The binder covers a largely helical surface of a DUF937 domain-containing protein. A stretch of proline, glycine, methionine and valine offers nonpolar contact and accessible backbone, while several glutamines and an arginine alongside it offer hydrogen-bonding partners.

The target sequence is: MFPFDQNNPQMYEQYAQAYQSGDHSGLDHNQLLDHVTQFMQYAPPGMQSGVLQQVFAQMGPQQRATFAQQAPAEYPMNGNDPQQMAQSFQQMGQQRPDLLGQLLGPGGLMSSPMAKMALTSIAGLAAGQMLQRR

The starting design, a 65-residue minibinder that meets the target with two helices, is: NKPDFSTPAGRRERRRLEHMADMLMSYIELLERQIAASSDPERLAMLRRFHRDNRAELAEVLAQL

Computed backbone of the complex, before any changes:
Amino acid sequence: MFPFDQNNPQMYEQYAQAYQSGDHSGLDHNQLLDHVTQFMQYAPPGMQSGVLQQVFAQMGPQQRATFAQQAPAEYPMNGNDPQQMAQSFQQMGQQRPDLLGQLLGPGGLMSSPMAKMALTSIAGLAAGQMLQRR
Amino acid sequence: NKPDFSTPAGRRERRRLEHMADMLMSYIELLERQIAASSDPERLAMLRRFHRDNRAELAEVLAQL
């Protein structure tokens, strides 16, 4: 169960490397969405909050603006406020994983490269702590 | 209220709490390394806030074990 499964180090290396390089082209979009959904359901809330704030803070302003434009009305996001974006995203992922899928899934509201970039950033940071153990 | 560890459900809940504590400890270690590697005051303030909040959450989880 992502990110709690220590028996799949190749997957964690793949996510961490894709996050660091920015090249997520080889990653399975459905698998990324599934793992991010598991992270939002099962990871400790403080870890979720910290990882998400890092993700949105590292986005450029144009990327945050694009993300905020597509946010569901139930979870409004302010592209100028990464902490607020992270809080809204966290609530959406916990309460409405179906909207997370509609936003970031294949064929969803975000373009596939932008969706995979966001998903890879979350998964890569979550996976990176597992790799630091060796 | 601690789970009743004499039951199968209580043992499953203990394992879940132990996994949460492991993840929080691992994330706290990552934050400590990120803090040590950063010289940007705004980023440091953010990371130290995460570190404080996640240490508080770890303490709450450990209190249930």
């Amino acid at each position: 169960m992502f990110p709690f499964d220590q028996n799949n180090p190749q997957m964690y290396e793949q996510y961490a490397q894709a996050y660091q390089s920015g090249d997520h082209s080889g990653l399975d979009h459905n698998q990324l969405l599934d793992h991010v959904t598991q992270f939002m359901q099962y990871a400790p809330p403080g870890m979720q909050s910290g990882v998400l704030q890092q993700v949105f803070a590292q986005m450029g302003p144009q990327q945050r603006a694009t993300f905020a434009q597509q946010a569901p009305a139930e979870y409004p996001m302010n592209g100028n406020d990464p902490q607020q974006m992270a809080q809204s995203f966290q609530q959406m992922g916990q309460q409405r994983p179906d909207l997370l899928g509609q936003l970031l899934g294949p064929g969803g509201l975000m373009s596939s490269p932008m969706a995979k970039m966001a998903l890879t950033s979350i998964a890569g940071l979550a996976a990176g702590q597992m790799l630091q153990r060796r | 209220n601690k789970p009743d560890f004499s039951t199968p459900a209580g043992r499953r809940e203990r394992r879940r709490l132990e996994h949460m504590a492991d993840m929080l400890m691992s994330y706290i270690e990552l934050l400590e390394r990120q803090i040590a590697a950063s010289s940007d005051p705004e980023r440091l303030a953010m990371l130290r806030r995460f570190h404080r909040d996640n240490r508080a959450e770890l303490a709450e989880v450990l209190a249930q074990l």

All structures and binding effects described here are predicted by computation, and none is measured in a laboratory. Each variant is made from the baseline, the best design so far, and compared with it. Mutations are always in the binder.

With serine in place of Leu30 and histidine in place of Glu57, the binder seems, by prediction, to bind less strongly than the starting design. On the first helix, Leu30 lies against target Gln129 and Gln132, whereas serine reaches only Gln129, to which it hydrogen-bonds. On the second helix, histidine loses the hydrogen bond from Glu57 to the backbone of target Gly46. Either change could be responsible, and the pair is discarded.

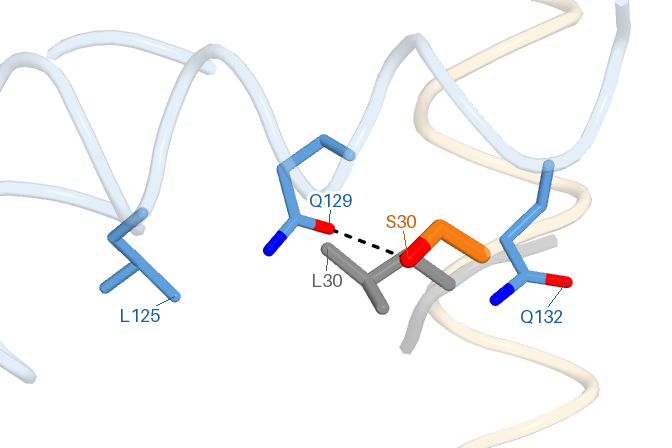
Serine in place of Leu30 near target Leu125, Gln129 and Gln132, with the old side chain in gray, the new one in orange and target residues in blue. The close-ups each come from a single predicted structure, whose polar contacts are dashed; the text counts only contacts that most of the models share.

Our model estimates that tyrosine in place of Leu30 diminishes binding. The ring rests on target Leu125 and Gln129 and hydrogen-bonds to target Gln54, but binder Gln34 loses its own bond to Gln54. A bulky side chain here may disturb a useful neighboring contact.

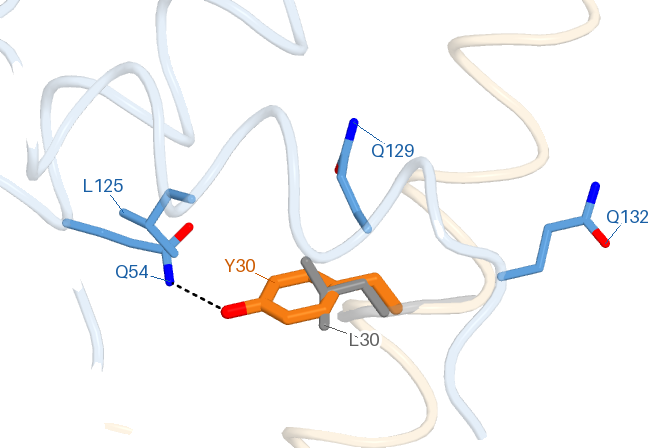
Tyrosine in place of Leu30, with target Gln54, Leu125, Gln129 and Gln132.

The variant with proline in place of Met46 is a keeper, predicted to bind the target better. Met46, on the second helix, only grazes target Gln54 and Ala57, and proline makes no lasting contact. Elsewhere, binder Tyr27 gains a hydrogen bond to the backbone of target Gly50, while binder Arg33 loses one to target Gln132. The benefit may therefore be indirect, through a small adjustment in how the helices sit. Pro46 enters the baseline.

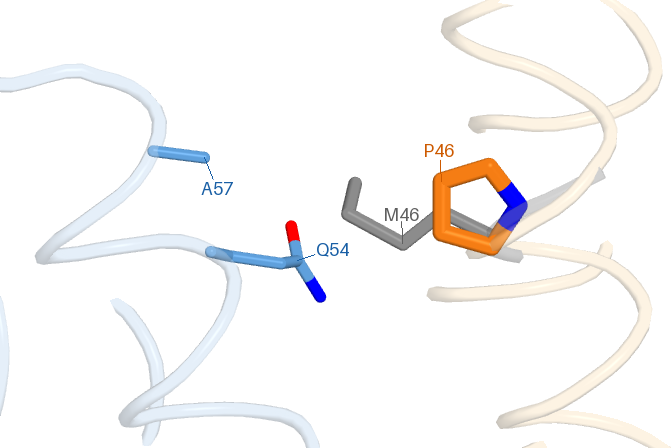
Proline in place of Met46, with target Gln54 and Ala57.

With valine in place of Met20 and alanine in place of Glu57, the predicted grip on the target is far looser than before. In the baseline, Met20 on the first helix rests against target Pro44, and Glu57 bonds to the backbone of target Gly46. The shorter side chains plausibly reach neither, although the variant cannot be placed reliably enough to tell.

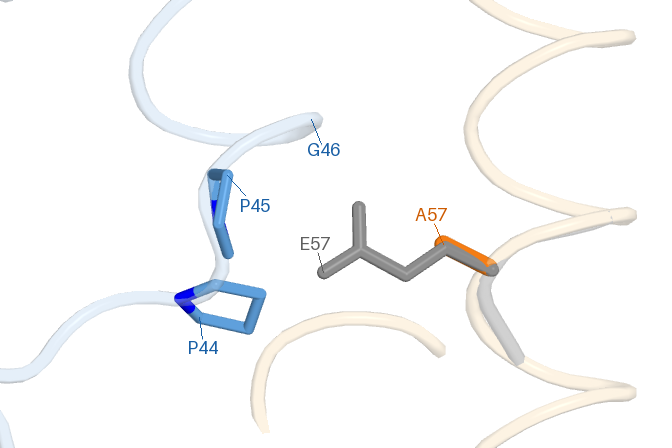
Alanine in place of Glu57, overlaid on the baseline pose near target Pro44, Pro45 and Gly46.

Valine in place of Leu31 with serine in place of Asn54 appears in the model to bind far less strongly, and no dependable complex emerges. Leu31 makes only marginal contact with target Gln54, whereas binder Asn54, on the second helix, hydrogen-bonds to the backbone of target Gly46 and Met47. Serine may be too short to make those bonds, and valine, which suits helices less well than leucine, may add to the cost.

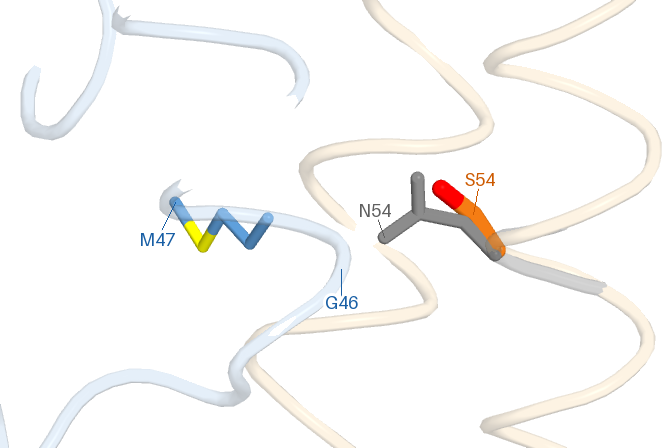
Serine in place of Asn54, overlaid on the baseline pose near target Gly46 and Met47.

Our model estimates that alanine in place of Leu47 greatly diminishes binding. This second-helix leucine only brushes target Gln54, and the variant even gains a salt bridge from binder Glu29 to target Arg133 and a hydrogen bond from binder Arg33 to target Gln132. The contacts do not explain the loss; the leucine may support the binder's own fold.

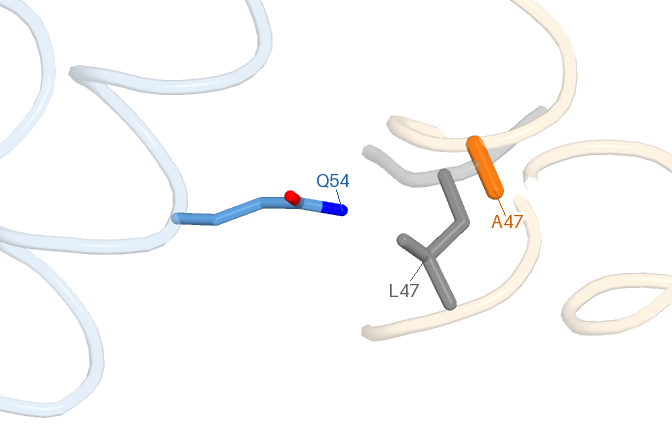
Alanine in place of Leu47, beside target Gln54.

The variant with phenylalanine in place of Leu30 is one to drop, as it is predicted to bind worse. The ring keeps leucine's contact with target Gln129 and adds target Leu125, but the hydrogen bonds from binder Gln34 to target Gln54 and from binder Tyr27 to target Gly50 disappear. Both aromatic replacements thus cost the Gln34 bond, which suggests that a ring crowds this site.

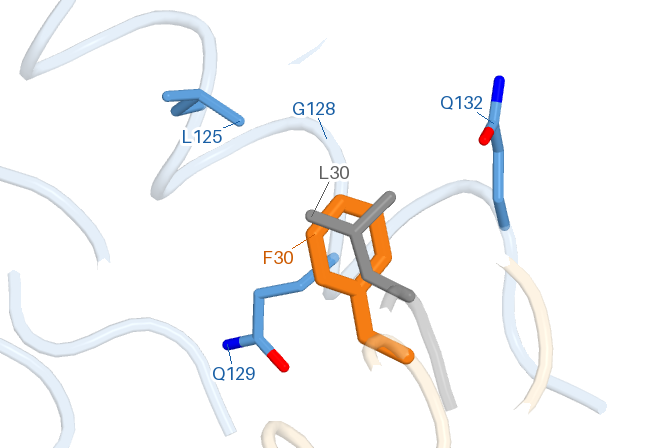
Phenylalanine in place of Leu30, with target Leu125, Gly128, Gln129 and Gln132.

With lysine in place of Met20, the computed grip is far looser than before, and the binder has no well-defined position on the target. Methionine offers a flexible, nonpolar surface to the ring of target Pro44. Lysine is also long and flexible, so its charge is a likely reason for the loss.

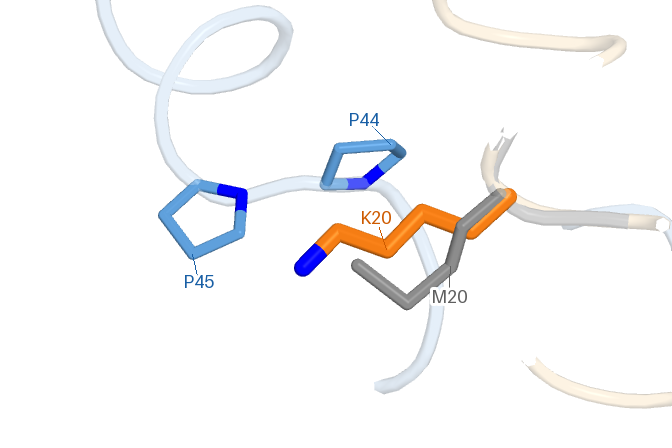
Lysine in place of Met20, overlaid on the baseline pose near target Pro44 and Pro45.

It seems from the prediction that serine in place of Gln34 makes binding far weaker. Glutamine reaches from the first helix to hydrogen-bond with target Gln54, while the shorter serine makes no stable contact. A new contact between binder Tyr27 and target Gln129 does not compensate. The position appears to need length as well as polarity.

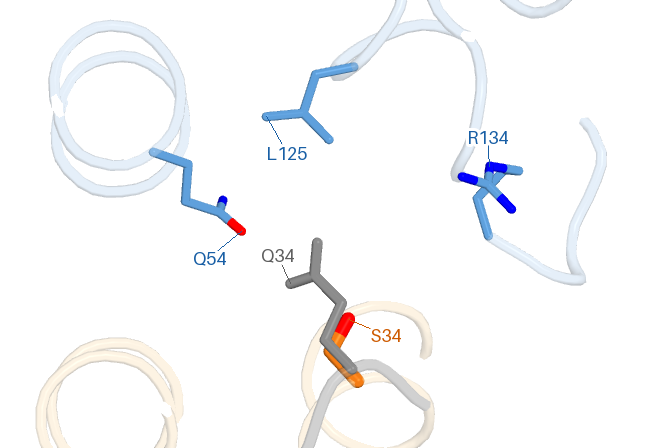
Serine in place of Gln34, with target Gln54, Leu125 and Arg134.

Our model estimates that glutamate in place of Asp22, together with isoleucine in place of Glu57, sharply diminishes binding. Asp22 lies at the edge of contact with target Arg133, and an isoleucine side chain cannot reproduce the Glu57 hydrogen bond to target Gly46. That bond is the more obvious suspect, but the mutations are not separated and the variant has no reliable bound structure.

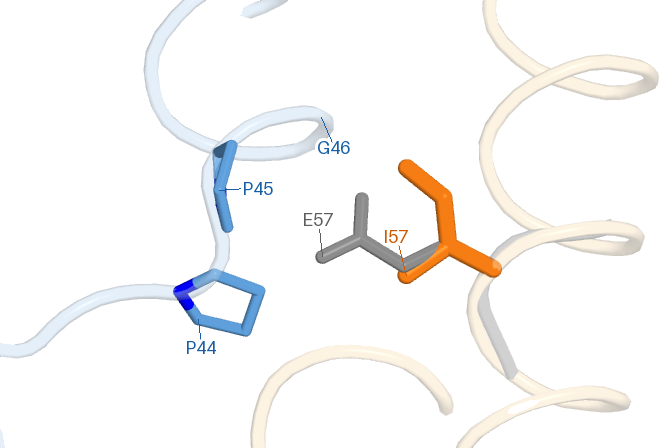
Isoleucine in place of Glu57, overlaid on the baseline pose near target Pro44, Pro45 and Gly46.

The variant with serine in place of Leu30 and isoleucine in place of Phe50 is one to keep, with better predicted binding. On the second helix, isoleucine retains phenylalanine's contacts with target Gly50 and Gln53 but gives up Gln54, and serine only skims target Gln129. Binder Ser26 and Tyr27 now settle against target Arg133 and Gln129, respectively, and binder Arg33 regains its bond to target Gln132. Smaller side chains may let their neighbors fit more closely. Ser30 also appears in the earlier, weaker pairing with His57, and neither mutation can be credited alone. Both join Pro46 in the baseline.

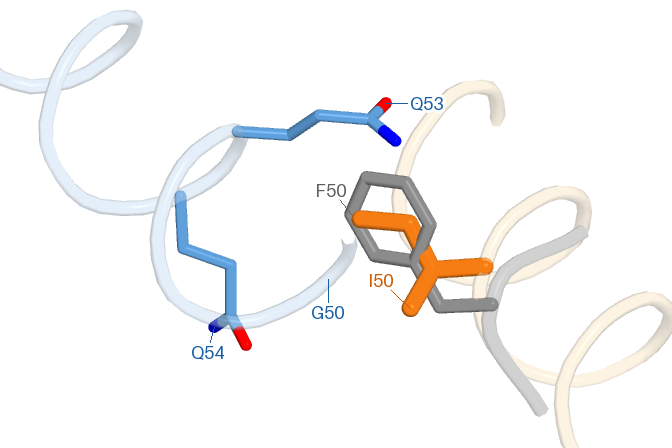
Isoleucine in place of Phe50, with target Gly50, Gln53 and Gln54.

With valine in place of Leu24 and lysine in place of Leu31, the expected grip is much looser, and no trustworthy placement is found. Both leucines belong to the first helix, where Leu24 contacts target Pro44 and Leu31 scarcely meets target Gln54. The loss could reflect poorer contact with the proline or disturbed packing within the binder.

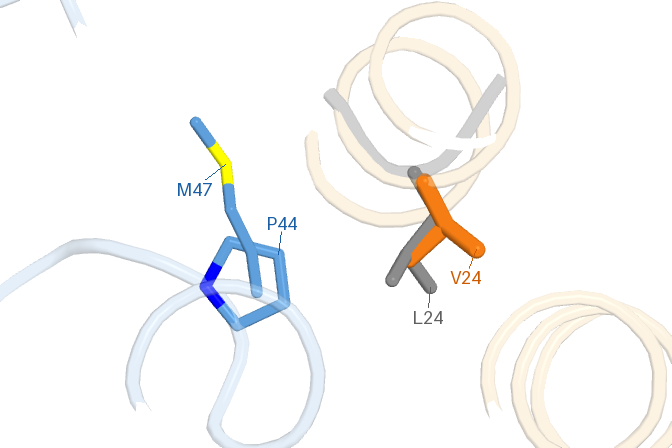
Valine in place of Leu24, overlaid on the baseline pose near target Pro44 and Met47.

The variant with asparagine in place of His19 and phenylalanine in place of Tyr27 seems, as modelled, to bind less strongly than the baseline. Position 19 merely trades a faint contact with target Phe4 for one with Met1. Phenylalanine preserves the ring's packing against target Met47, Gly50, Val51 and Gln129, but the hydrogen bonds to Gln54 and to the backbone of Gly50 and Val51 are gone. Binder Gln34 and Leu47 also lose hold of target Gln54. The missing hydroxyl is the likelier cause.

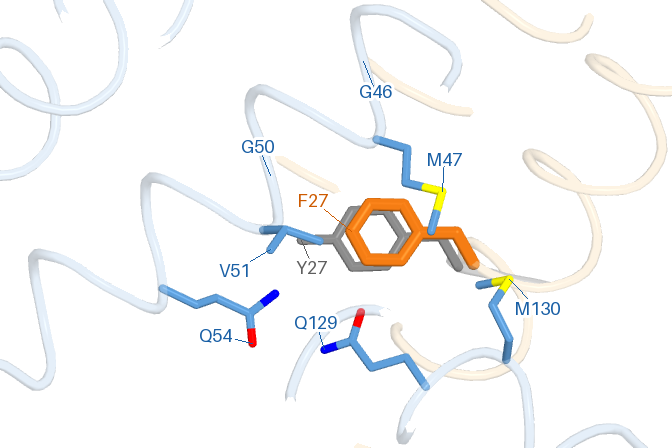
Phenylalanine in place of Tyr27, with target residues including Met47, Gly50, Val51, Gln54 and Gln129.

Our model estimates that methionine in place of Asn54 greatly reduces binding. Methionine sits loosely by target Gly46, Met47 and Gly50 and makes none of asparagine's backbone hydrogen bonds. This single mutation supports the inference that the target's exposed backbone needs a compact polar partner.

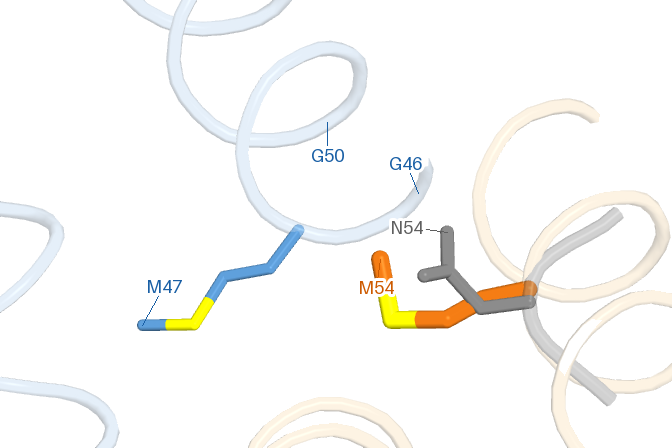
Methionine in place of Asn54, with target Gly46, Met47 and Gly50.

The variant with alanine in place of Phe5 and methionine in place of Pro46 is a keeper, computed to bind better. Position 5 lies in a loop and has no persistent target contact with either side chain. The restored Met46, marginal in the starting design, now lies against target Gln53, Gln54 and Ala57. The intervening change to Ile50 may have made room for it, although an indirect effect of Ala5 cannot be excluded. The baseline now carries Ala5, Ser30 and Ile50, with methionine back at position 46.

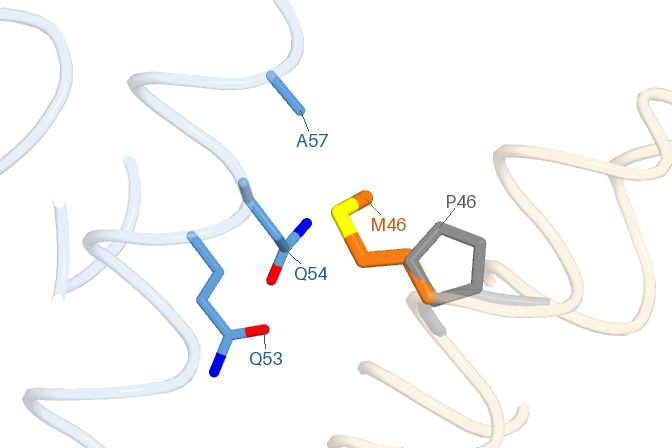
Methionine in place of Pro46, with target Gln53, Gln54 and Ala57.

With proline in place of Leu24 and valine in place of Leu31, the modelled grip is far looser than before. Proline still touches target Pro44, while valine loses leucine's slight contact with target Gln54. The binder shifts, so that Met20 leaves target Pro44, and Tyr27 and Ser30 lose hydrogen bonds to target Gly50 and Gln129, respectively. Proline lacks a backbone hydrogen-bond donor and may distort the first helix.

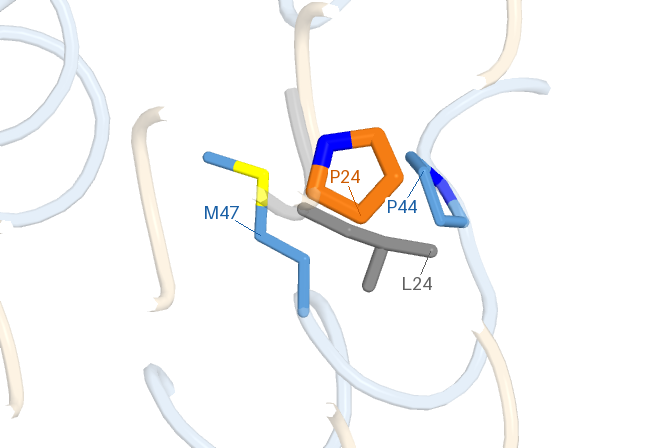
Proline in place of Leu24, with target Pro44 and Met47.

Tyrosine in place of Glu29 with aspartate in place of Glu57 appears, by prediction, to bind about as strongly as the baseline, which stays unchanged. Tyrosine exchanges a faint contact with target Arg133 for packing against Arg134. Aspartate gives up contact with target Pro45 but keeps the bond to the Gly46 backbone, suggesting that a shorter carboxylate can serve.

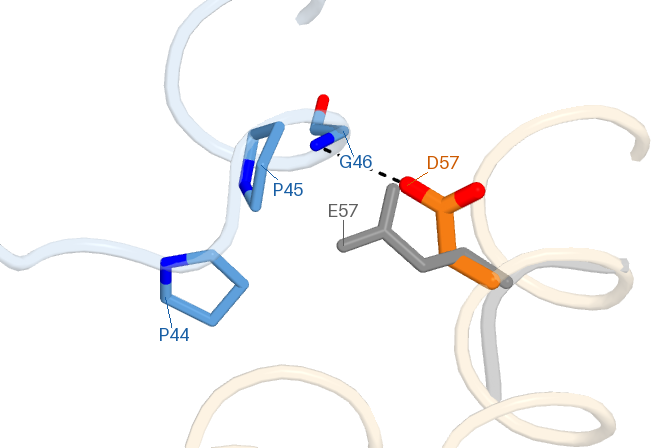
Aspartate in place of Glu57, with target Pro44, Pro45 and Gly46.

Our model estimates that asparagine in place of His19 with serine in place of Leu24 leaves binding essentially unchanged, and the pair is not carried forward. Serine has little contact with target Pro44, but Asn19 now meets target Met1 and binder Met23 reaches target Ala43. Either these gains offset the loss, or leucine's bulk at position 24 is dispensable.

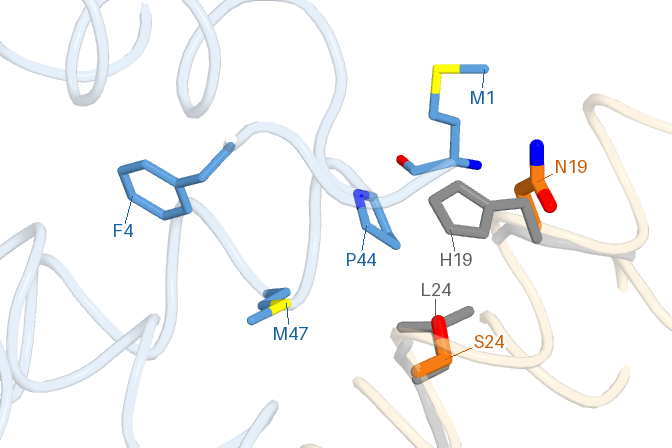
Asparagine in place of His19 and serine in place of Leu24, with target Met1, Phe4, Pro44 and Met47.

The variant with aspartate in place of Ser26 and valine in place of Glu57 is dropped, with worse predicted binding. Aspartate turns serine's hydrogen bond to target Arg133 into a salt bridge, while valine loses both the contact with target Pro45 and the bond to Gly46. An exposed salt bridge often contributes little, and this one may be outweighed by the loss at position 57.

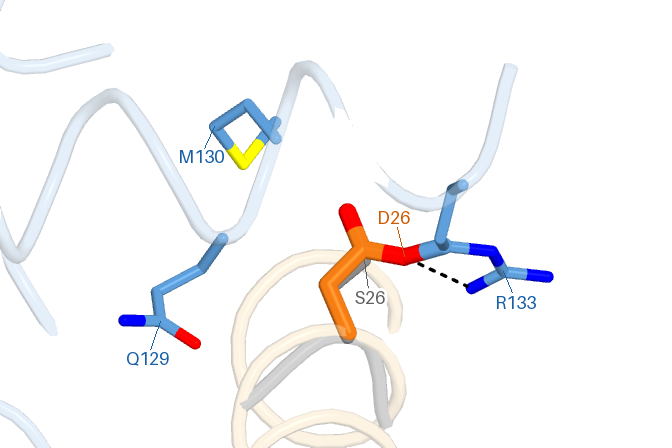
Aspartate in place of Ser26, with target Gln129, Met130 and Arg133.

The best design has alanine in place of Phe5, serine in place of Leu30 and isoleucine in place of Phe50. It is predicted to bind far better than the starting design, and its interface is modelled with confidence.

Its sequence is: NKPDASTPAGRRERRRLEHMADMLMSYIESLERQIAASSDPERLAMLRRIHRDNRAELAEVLAQL

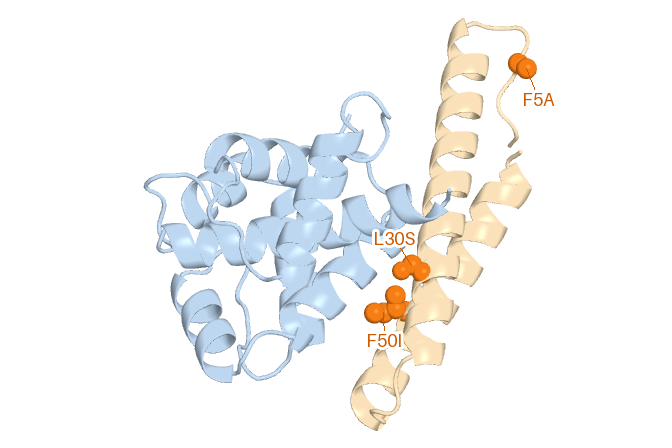
The whole final complex, with the target in pale blue, the binder in pale orange and the side chains that differ from the start as orange spheres.

The predictions favor a binder that hydrogen-bonds to the target's accessible backbone and to its Gln54. On the binder, this means asparagine at position 54 and a long polar side chain such as glutamine at 34. Paired mutations also point to tyrosine at 27 and glutamate or aspartate at 57. Nonpolar support comes from Met20 and Met23 against target Pro44, and from Met46, Leu47 and Ile50 around target Gln53 and Gln54. Serine at 30 is favored together with isoleucine at 50, and the best choice at 46 appears to depend on its neighbors.

The predictions argue against aromatic rings at binder position 30, lysine at 20, shortened side chains at 34 or 47, and nonpolar replacements at 54 or 57. Proline at 24 and replacements of Leu31 also warrant caution, although, like the changes at 57, they occur only alongside other mutations. Added contacts at the edge of this surface do not appear to make up for lost hydrogen bonds to target Gly46 or Gln54.